# Mutations in a nanobody modelled against a ClpS core domain protein

The target is an adaptor protein ClpS core domain-containing protein from Planctomycetota.

Target sequence: MSQTIELPTETPARPSQAMPQWAVRLHNDNKNDMVFVVTALVQLVRLPAKDATERTLEAHNHGSAIIFQTHREHAELIQDQLQSKGLSATIEKN

Starting nanobody, numbered sequentially: QVQLQESGGGLVQPGGSLRLSCAASGTIDIGSNLGWYRQAPGKERELVASINGKGKTLYAESVEGRFTISRDNVKNTLYLQMNSLKPEDTAMYYCRDNETGSWGQGTQVTVSS

The two are predicted to dock like this:
């Protein structure tokens, strides 16, 4: 779960994680029931069911939730797949 | 560094129209993943519309069919055409560049008779 791999003490010339992380954000909507949304996150994003449920509830309660983080091209694919199922998804660079 | 500036807000009667603009200052371009958001008093900021780098648009259910997001790459400007405005559209409207996380300062839209 927790990864503490990126906390250098000063100015180390670390091999850079040069590729920026992109986040996929799911926005709450009134069109789809929560079971449908959870199912889509499990099937398309491959989230564990518990995580998919938590992210769906977060979007419902707070308007949106970040559901996955990856590289740009993969985030764009996930966005396209979610939108094809009628879900409201955007992507943003972290 | 990019600073975003919204314009085009104002007071309008129900059923009226406004066109919001968002332009970048400083460097050359607004990004390719852009959105309009709004916040009414006492409510959380919500997505209104977005457009991605491939031109695919997404609209909040409450505005679909009435609002149109578009981008003019020559003018480096993001637009939101708002038609058939309702009192519930009253809010501060913000543009966001989702590639930088930059927000504009906002432009007020007030729909009242």
């Amino acid at each position: 779960m927790s990864q503490t791999i990126e906390l250098p003490t000063e100015t180390p010339a670390r091999p850079s994680q040069a590729m920026p992380q992109w986040a996929v954000r799911l926005h709450n909507d009134n069109k789809n029931d929560m079971v449908f949304v959870v199912t889509a996150l499990v099937q398309l994003v491959r989230l564990p069911a518990k995580d998919a449920t938590e992210r769906t509830l977060e979007a419902h309660n707070h308007g949106s939730a970040i559901i996955f983080q990856t590289h740009r091209e993969h985030a764009e694919l996930i966005q396209d797949q979610l939108q094809s199922k009628g879900l409201s998804a955007t992507i943003e660079k972290n | 560094q990019v600073q975003l500036q919204e314009s085009g807000g104002g007071l309008v009667q129900p059923g009226g129209s406004l066109r919001l603009s968002c332009a970048a200052s400083g460097t050359i371009d607004i990004g390719s993943n852009l959105g309009w958001y709004r916040q009414a008093p006492g409510k959380e900021r919500e997505l209104v519309a977005s457009i991605n780098g491939k031109g695919k648009t997404l609209y909040a259910e409450s505005v679909e069919g009435r609002f149109t997001i578009s981008r003019d790459n020559v003018k480096n400007t993001l637009y939101l055409q708002m038609n058939s405005l309702k009192p519930e559209d009253t809010a501060m409207y913000y543009c966001r560049d989702n590639e930088t996380g930059s927000w504009g300062q906002g432009t007020q839209v007030t729909v009242s008779s």

All structures and effects described here come from computational prediction of the interface, not from measurement.

1. Glutamine in place of the binder's Gly101, in CDR3, is predicted to be strongly deleterious. The glycine has no stable contact with the target, and the mutant cannot be placed reliably, so the contacts do not explain the loss.

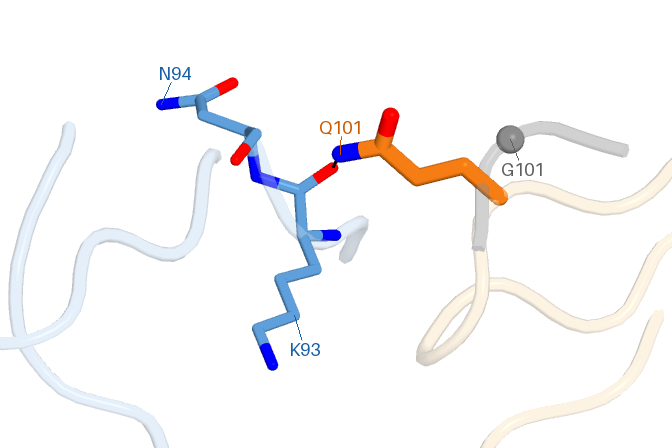
Glutamine in place of Gly101 near target Lys93 and Asn94, with the old side chain gray, the new one orange and target residues blue. Throughout, dashed lines are the polar contacts of just the one model drawn; a bond that most other predictions lack is treated as absent in the text.

2. Histidine in place of the binder's Asn33, in CDR1, scores far above the starting design. Asparagine rests only against target Ile91. Histidine keeps that contact, also lies against target Trp22 and Glu76, and hydrogen-bonds to the glutamate. Its flat, polar ring appears to suit a site that mixes greasy and acidic groups. Binder Asn98 also gains a hydrogen bond to the target's Ile91 backbone. This mutant becomes the running best.

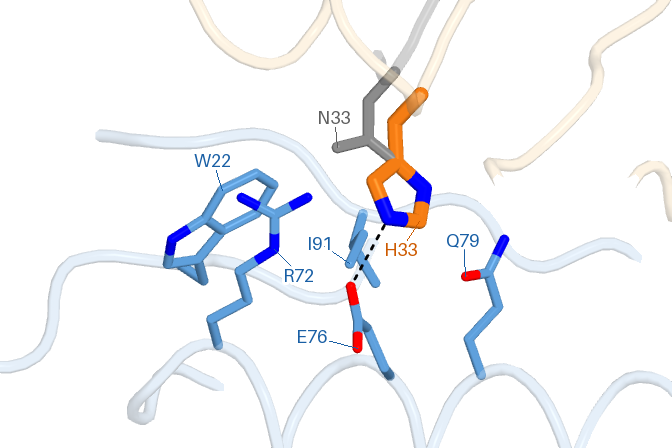
Histidine in place of Asn33, with target Trp22, Glu76 and Ile91.

3. Three CDR3 mutations, tyrosine in place of both Arg96 and Asn98 and aspartate in place of Glu99, rank far below the running best. No reliable complex emerges. In the running best, binder Arg96 pairs with target Glu92, binder Asn98 bonds to the backbone of target Ile91 and Lys93, and binder Glu99 pairs with target Arg72. Disturbing this polar network probably accounts for the drop.

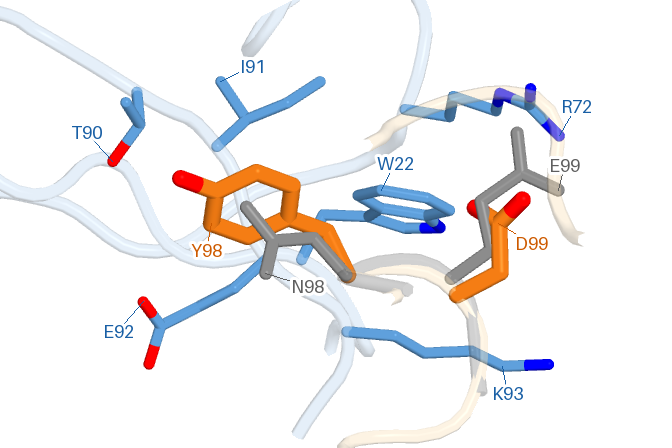
Tyrosine in place of Asn98 and aspartate in place of Glu99, with target Arg72, Ile91, Glu92 and Lys93.

4. Serine in place of the binder's Asn98, with phenylalanine in place of Glu99, gives a much poorer predicted binder. Its position on the target is uncertain. Phenylalanine could in principle lie against target Trp22, as the glutamate does, but it cannot form the salt bridge to target Arg72. Serine has less reach than asparagine, so either mutation may be responsible.

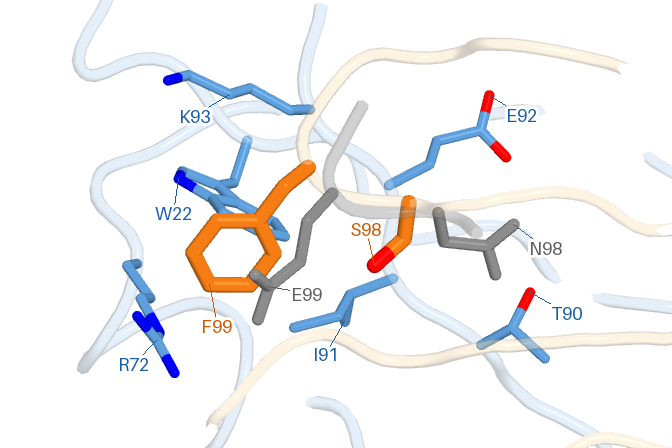
Serine in place of Asn98 and phenylalanine in place of Glu99, with target Trp22, Arg72 and Ile91.

5. A mutant with glutamate in place of Ser32 in CDR1, and leucine in place of Ser50 and glutamine in place of Lys56 in CDR2, scores far below the running best. The original residues respectively hydrogen-bond to target Arg72, graze target Thr90 and lie against target Gln83. Without a dependable model of the complex, the cause is unresolved.

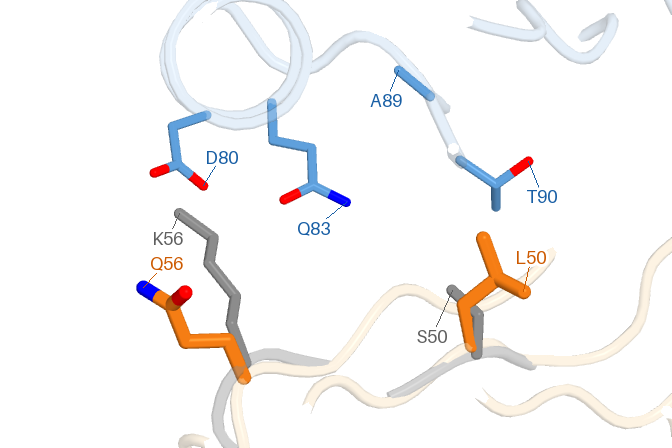
Leucine in place of Ser50 and glutamine in place of Lys56, laid onto the earlier design's pose, with target Asp80, Gln83 and Thr90.

6. Valine in place of the binder's His33, histidine in place of Lys54 and serine in place of Lys56 are together predicted to be highly deleterious. The mutant finds no convincing placement. Valine cannot hydrogen-bond to target Glu76, and the CDR2 mutations remove two positive charges, including the one that pairs Lys54 with target Asp80. Both changes plausibly spoil the match to this acidic helix.

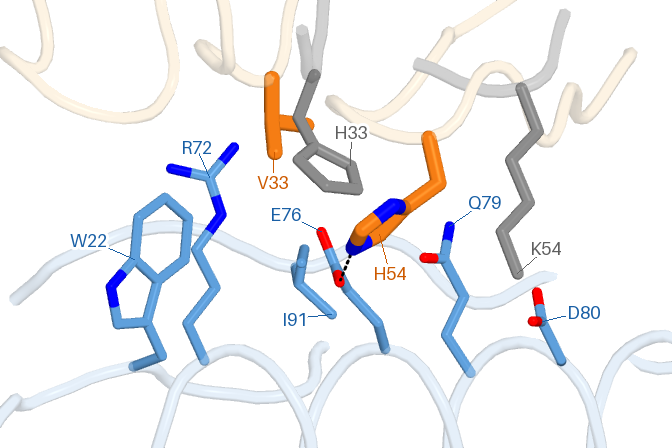
Valine in place of His33 and histidine in place of Lys54, with target Glu76, Asp80 and Ile91.

7. With isoleucine in place of the binder's Arg96, the design ranks much lower. The salt bridge to target Glu92 disappears, and the short, nonpolar isoleucine makes no lasting contact. New contacts from binder Tyr37 to target His27 and binder Lys56 to target Asp80 do not compensate. This single mutation suggests that the charge pair matters.

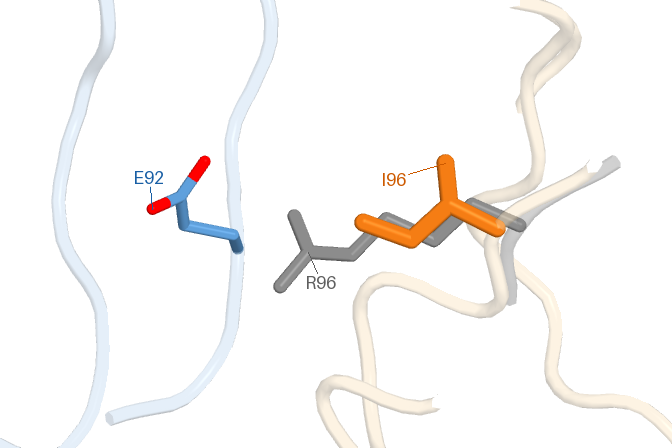
Isoleucine in place of Arg96, with target Glu92.

8. Valine in place of the binder's His33, combined with aspartate in place of Leu58 in CDR2, scores far below the running best. The complex is poorly defined. Besides giving up the histidine's bond to target Glu76, the mutant puts a charge where leucine rests on target Ser88, and either change could be costly.

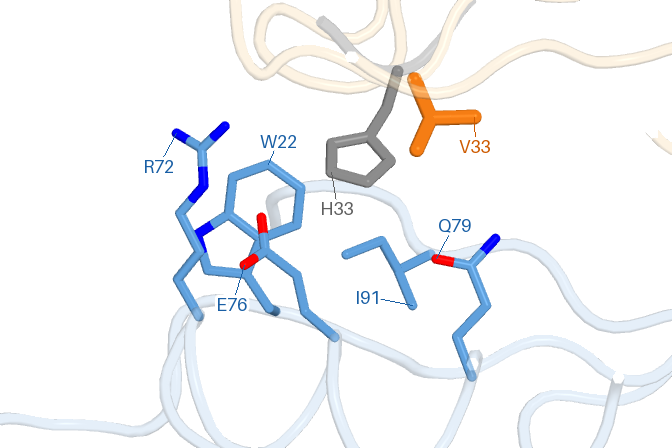
Valine in place of His33, laid onto the earlier design's pose, with target Trp22, Glu76 and Ile91.

9. Threonine in place of the binder's Ile30, methionine in place of Leu34 and tyrosine in place of Leu58 make a far poorer predicted binder. Neither CDR1 position holds a target contact before or after. The tyrosine lies against target Gln79, Asp80 and Gln83 instead of Ser88. Elsewhere, binder Ser32 yields its bond with target Arg72 to the binder's Gly31 backbone, and one salt bridge is exchanged for another. The larger ring may shift the fit, though its effect is not isolated.

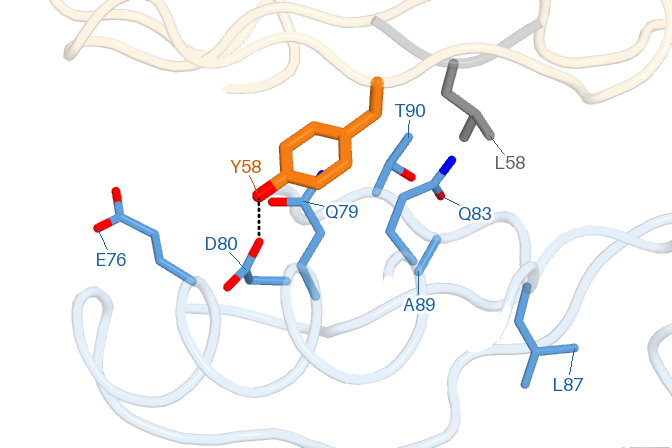
Tyrosine in place of Leu58, with target Gln79, Asp80 and Gln83.

10. Aspartate in place of the binder's Asn98 is predicted to be severely deleterious, and the mutant has no trustworthy binding mode. The two side chains are nearly the same shape, but aspartate lacks the amide hydrogen-bond donor and brings a negative charge beside target Glu92. Losing the bond to the target's Ile91 backbone is a likely cause, perhaps compounded by repulsion.

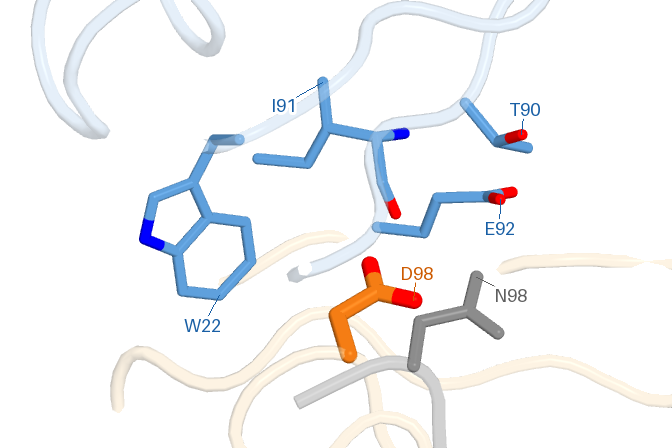
Aspartate in place of Asn98, with target Ile91 and Glu92.

11. The mutant with glycine in place of the binder's Arg96 and lysine in place of Asn98 ranks far lower. It cannot be positioned with confidence. Lysine might in principle pair with target Glu92, but it does not make up for the loss of the arginine's salt bridge and the compact amide together.

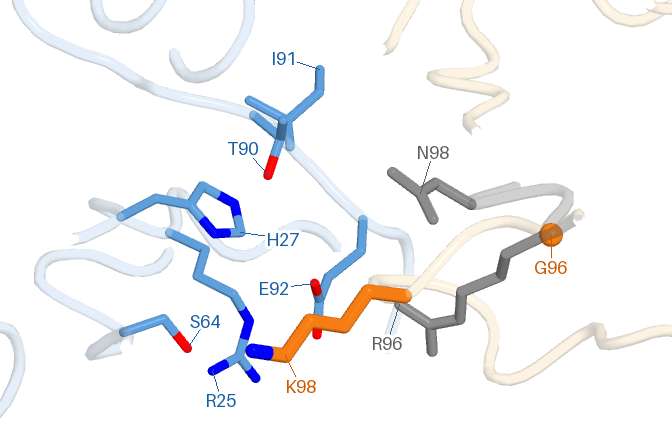
Lysine in place of Asn98 and glycine in place of Arg96, laid onto the earlier design's pose, with target Ile91 and Glu92.

12. Proline in place of the binder's Leu58, isoleucine in place of Arg96 and tyrosine in place of Asn98 score far below the running best. Again no reliable complex forms. The isoleucine is already costly alone, so little can be inferred about the proline or the tyrosine.

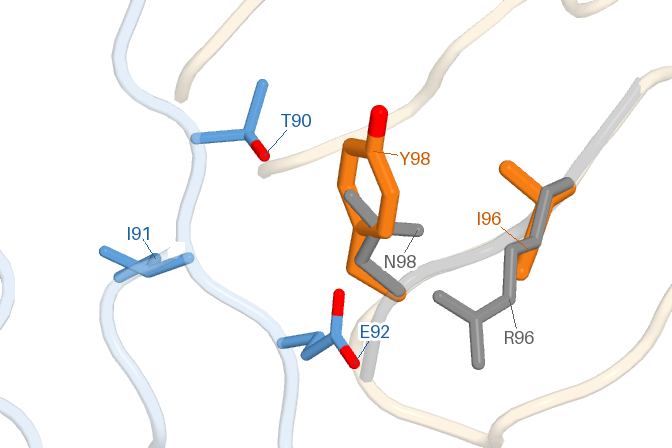
Tyrosine in place of Asn98 and isoleucine in place of Arg96, laid onto the earlier design's pose, with target Thr90, Ile91 and Glu92.

13. Arginine in place of both Gly31 in CDR1 and Lys56 in CDR2 is predicted to be beneficial. Binder Arg56 forms a salt bridge with target Asp80, whereas the lysine lay against target Gln83. Binder Arg31 rests against target Arg72 despite their like charges and bonds to it through its own backbone, as binder Ser32 loses its bond there. The long, flat-ended side chains may suit both sites, but their shares are not separated. Both are carried into the new running best.

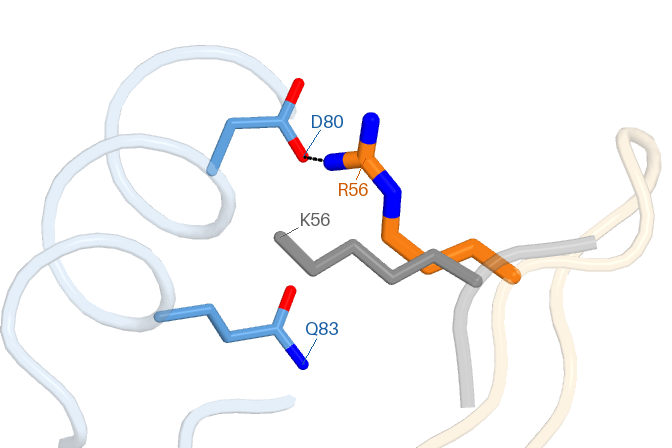
Arginine in place of Lys56, with target Asp80 and Gln83.

14. Serine in place of the binder's Ile30, glycine in place of Arg31 and glutamine in place of His33 give a poorer predicted binder. Position 30 stays out of contact. Glycine keeps the backbone bond to target Arg72 but has no side chain to lay against it. Glutamine still touches target Ile91, but bonds to target Gln79 instead of Glu76. Either the lost packing or the neutral partner could explain the decline.

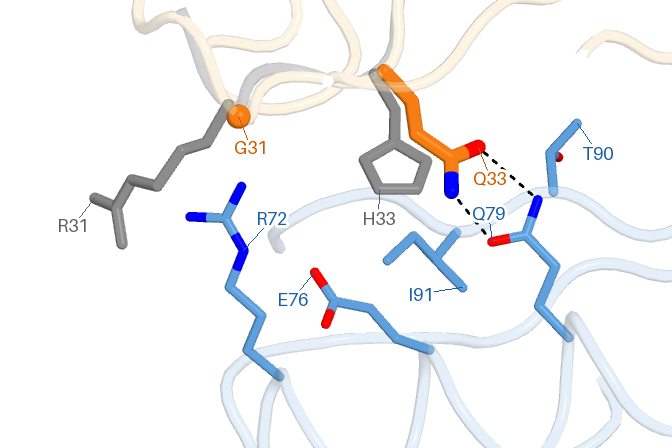
Glutamine in place of His33 and glycine in place of Arg31, with target Arg72, Glu76, Gln79 and Ile91.

15. Leucine in place of the binder's Asn98 ranks far below the running best, with no dependable placement. Leucine is close to asparagine in size, but its side chain cannot hydrogen-bond. Taken with the aspartate result, this suggests that the target's strand at Ile91 needs the amide itself.

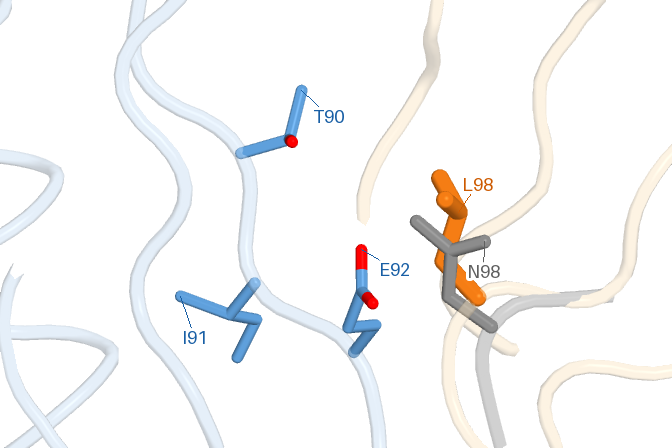
Leucine in place of Asn98, laid onto the earlier design's pose, with target Thr90, Ile91 and Glu92.

16. Serine in place of the binder's Ile30, histidine in place of Ser50 and asparagine in place of Gly101 score above the running best. Histidine settles against target Thr90, which the smaller serine only brushed. Asparagine adds a hydrogen bond to the target's Lys93 backbone, while binder position 30 remains out of contact. The two new contacts plausibly extend the hold on this strand, although why glutamine fared so differently at 101 is unclear. All three mutations enter the running best.

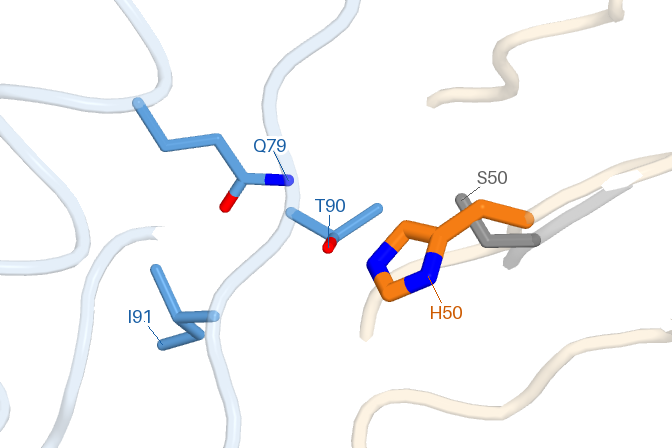
Histidine in place of Ser50, with target Gln79, Thr90 and Ile91.

17. Tyrosine in place of the binder's Leu58, with aspartate in place of Asn101, is predicted to be strongly deleterious. Tyrosine hydrogen-bonds to target Ser88 but gives up the leucine's contact with target Gln83. Aspartate loses the bond to the target's Lys93 backbone, possibly for want of a donor. Binder Arg31 and Leu47 also stop packing against target Arg72 and Thr90, suggesting a wider shift.

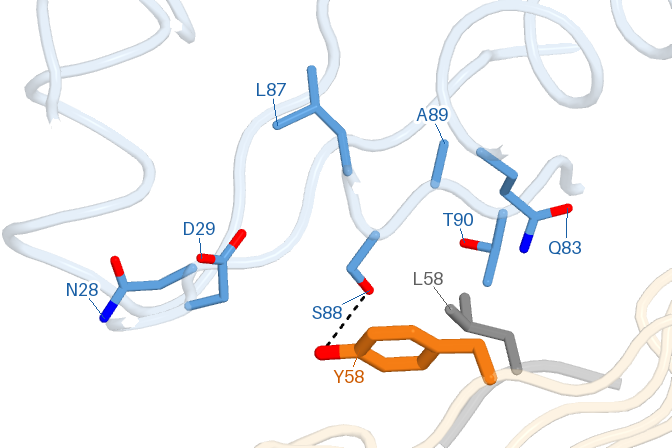
Tyrosine in place of Leu58, with target Gln83 and Ser88.

18. Asparagine in place of the binder's Arg56, isoleucine in place of Leu58 and alanine in place of Arg96 rank below the running best. Isoleucine preserves the contacts with target Gln83 and Ser88. The salt bridges to target Asp80 and Glu92 are both lost, as is binder Asn101's bond to target Lys93, and these losses are the likelier cause.

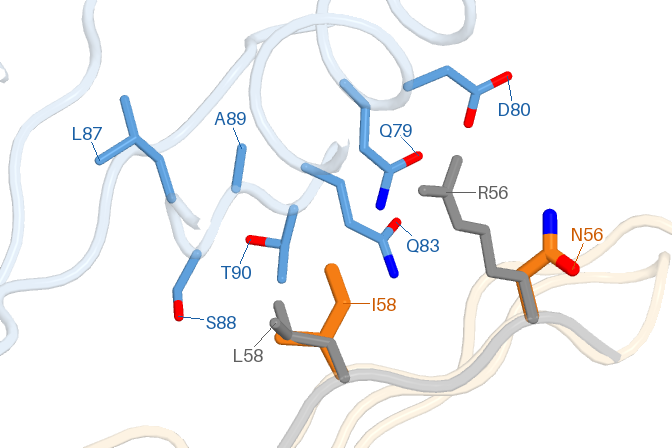
Isoleucine in place of Leu58 and asparagine in place of Arg56, with target Asp80, Gln83 and Ser88.

The best design overall is mutant 16, which carries Ser30, Arg31, His33, His50, Arg56 and Asn101. It ranks far above the starting nanobody, and its interface is predicted with confidence.

Final sequence: QVQLQESGGGLVQPGGSLRLSCAASGTIDSRSHLGWYRQAPGKERELVAHINGKGRTLYAESVEGRFTISRDNVKNTLYLQMNSLKPEDTAMYYCRDNETNSWGQGTQVTVSS

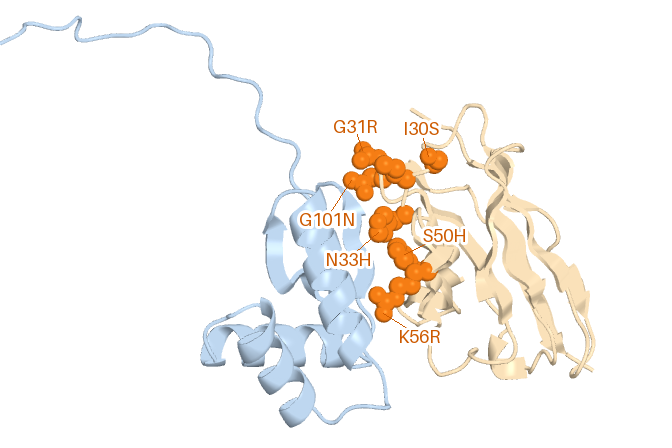
The final complex, with the target pale blue, the binder pale orange and the side chains that differ from the start as orange spheres.

The predictions favor a binder that grips the target's strand from Thr90 to Lys93 and matches the charges on the helix from Arg72 to Gln83. The clearest preferences, each backed by single mutations, are histidine at binder position 33 for target Glu76 and Ile91, arginine at 96 for target Glu92, and asparagine at 98 for the strand's backbone.

Evidence from combined mutations also favors arginine at binder position 56 for target Asp80, glutamate at 99 and arginine at 31 for target Arg72, and histidine at 50 over target Thr90. It likewise supports asparagine at 101 for the target's Lys93 backbone and leucine at 58 against target Gln83 and Ser88.

The predictions disfavor replacing binder Asn98 even with a similarly sized residue, removing the positive charge at 96, or putting glutamine at 101. Valine at 33 and tyrosine at 58 are also best avoided, though both appear only alongside other mutations.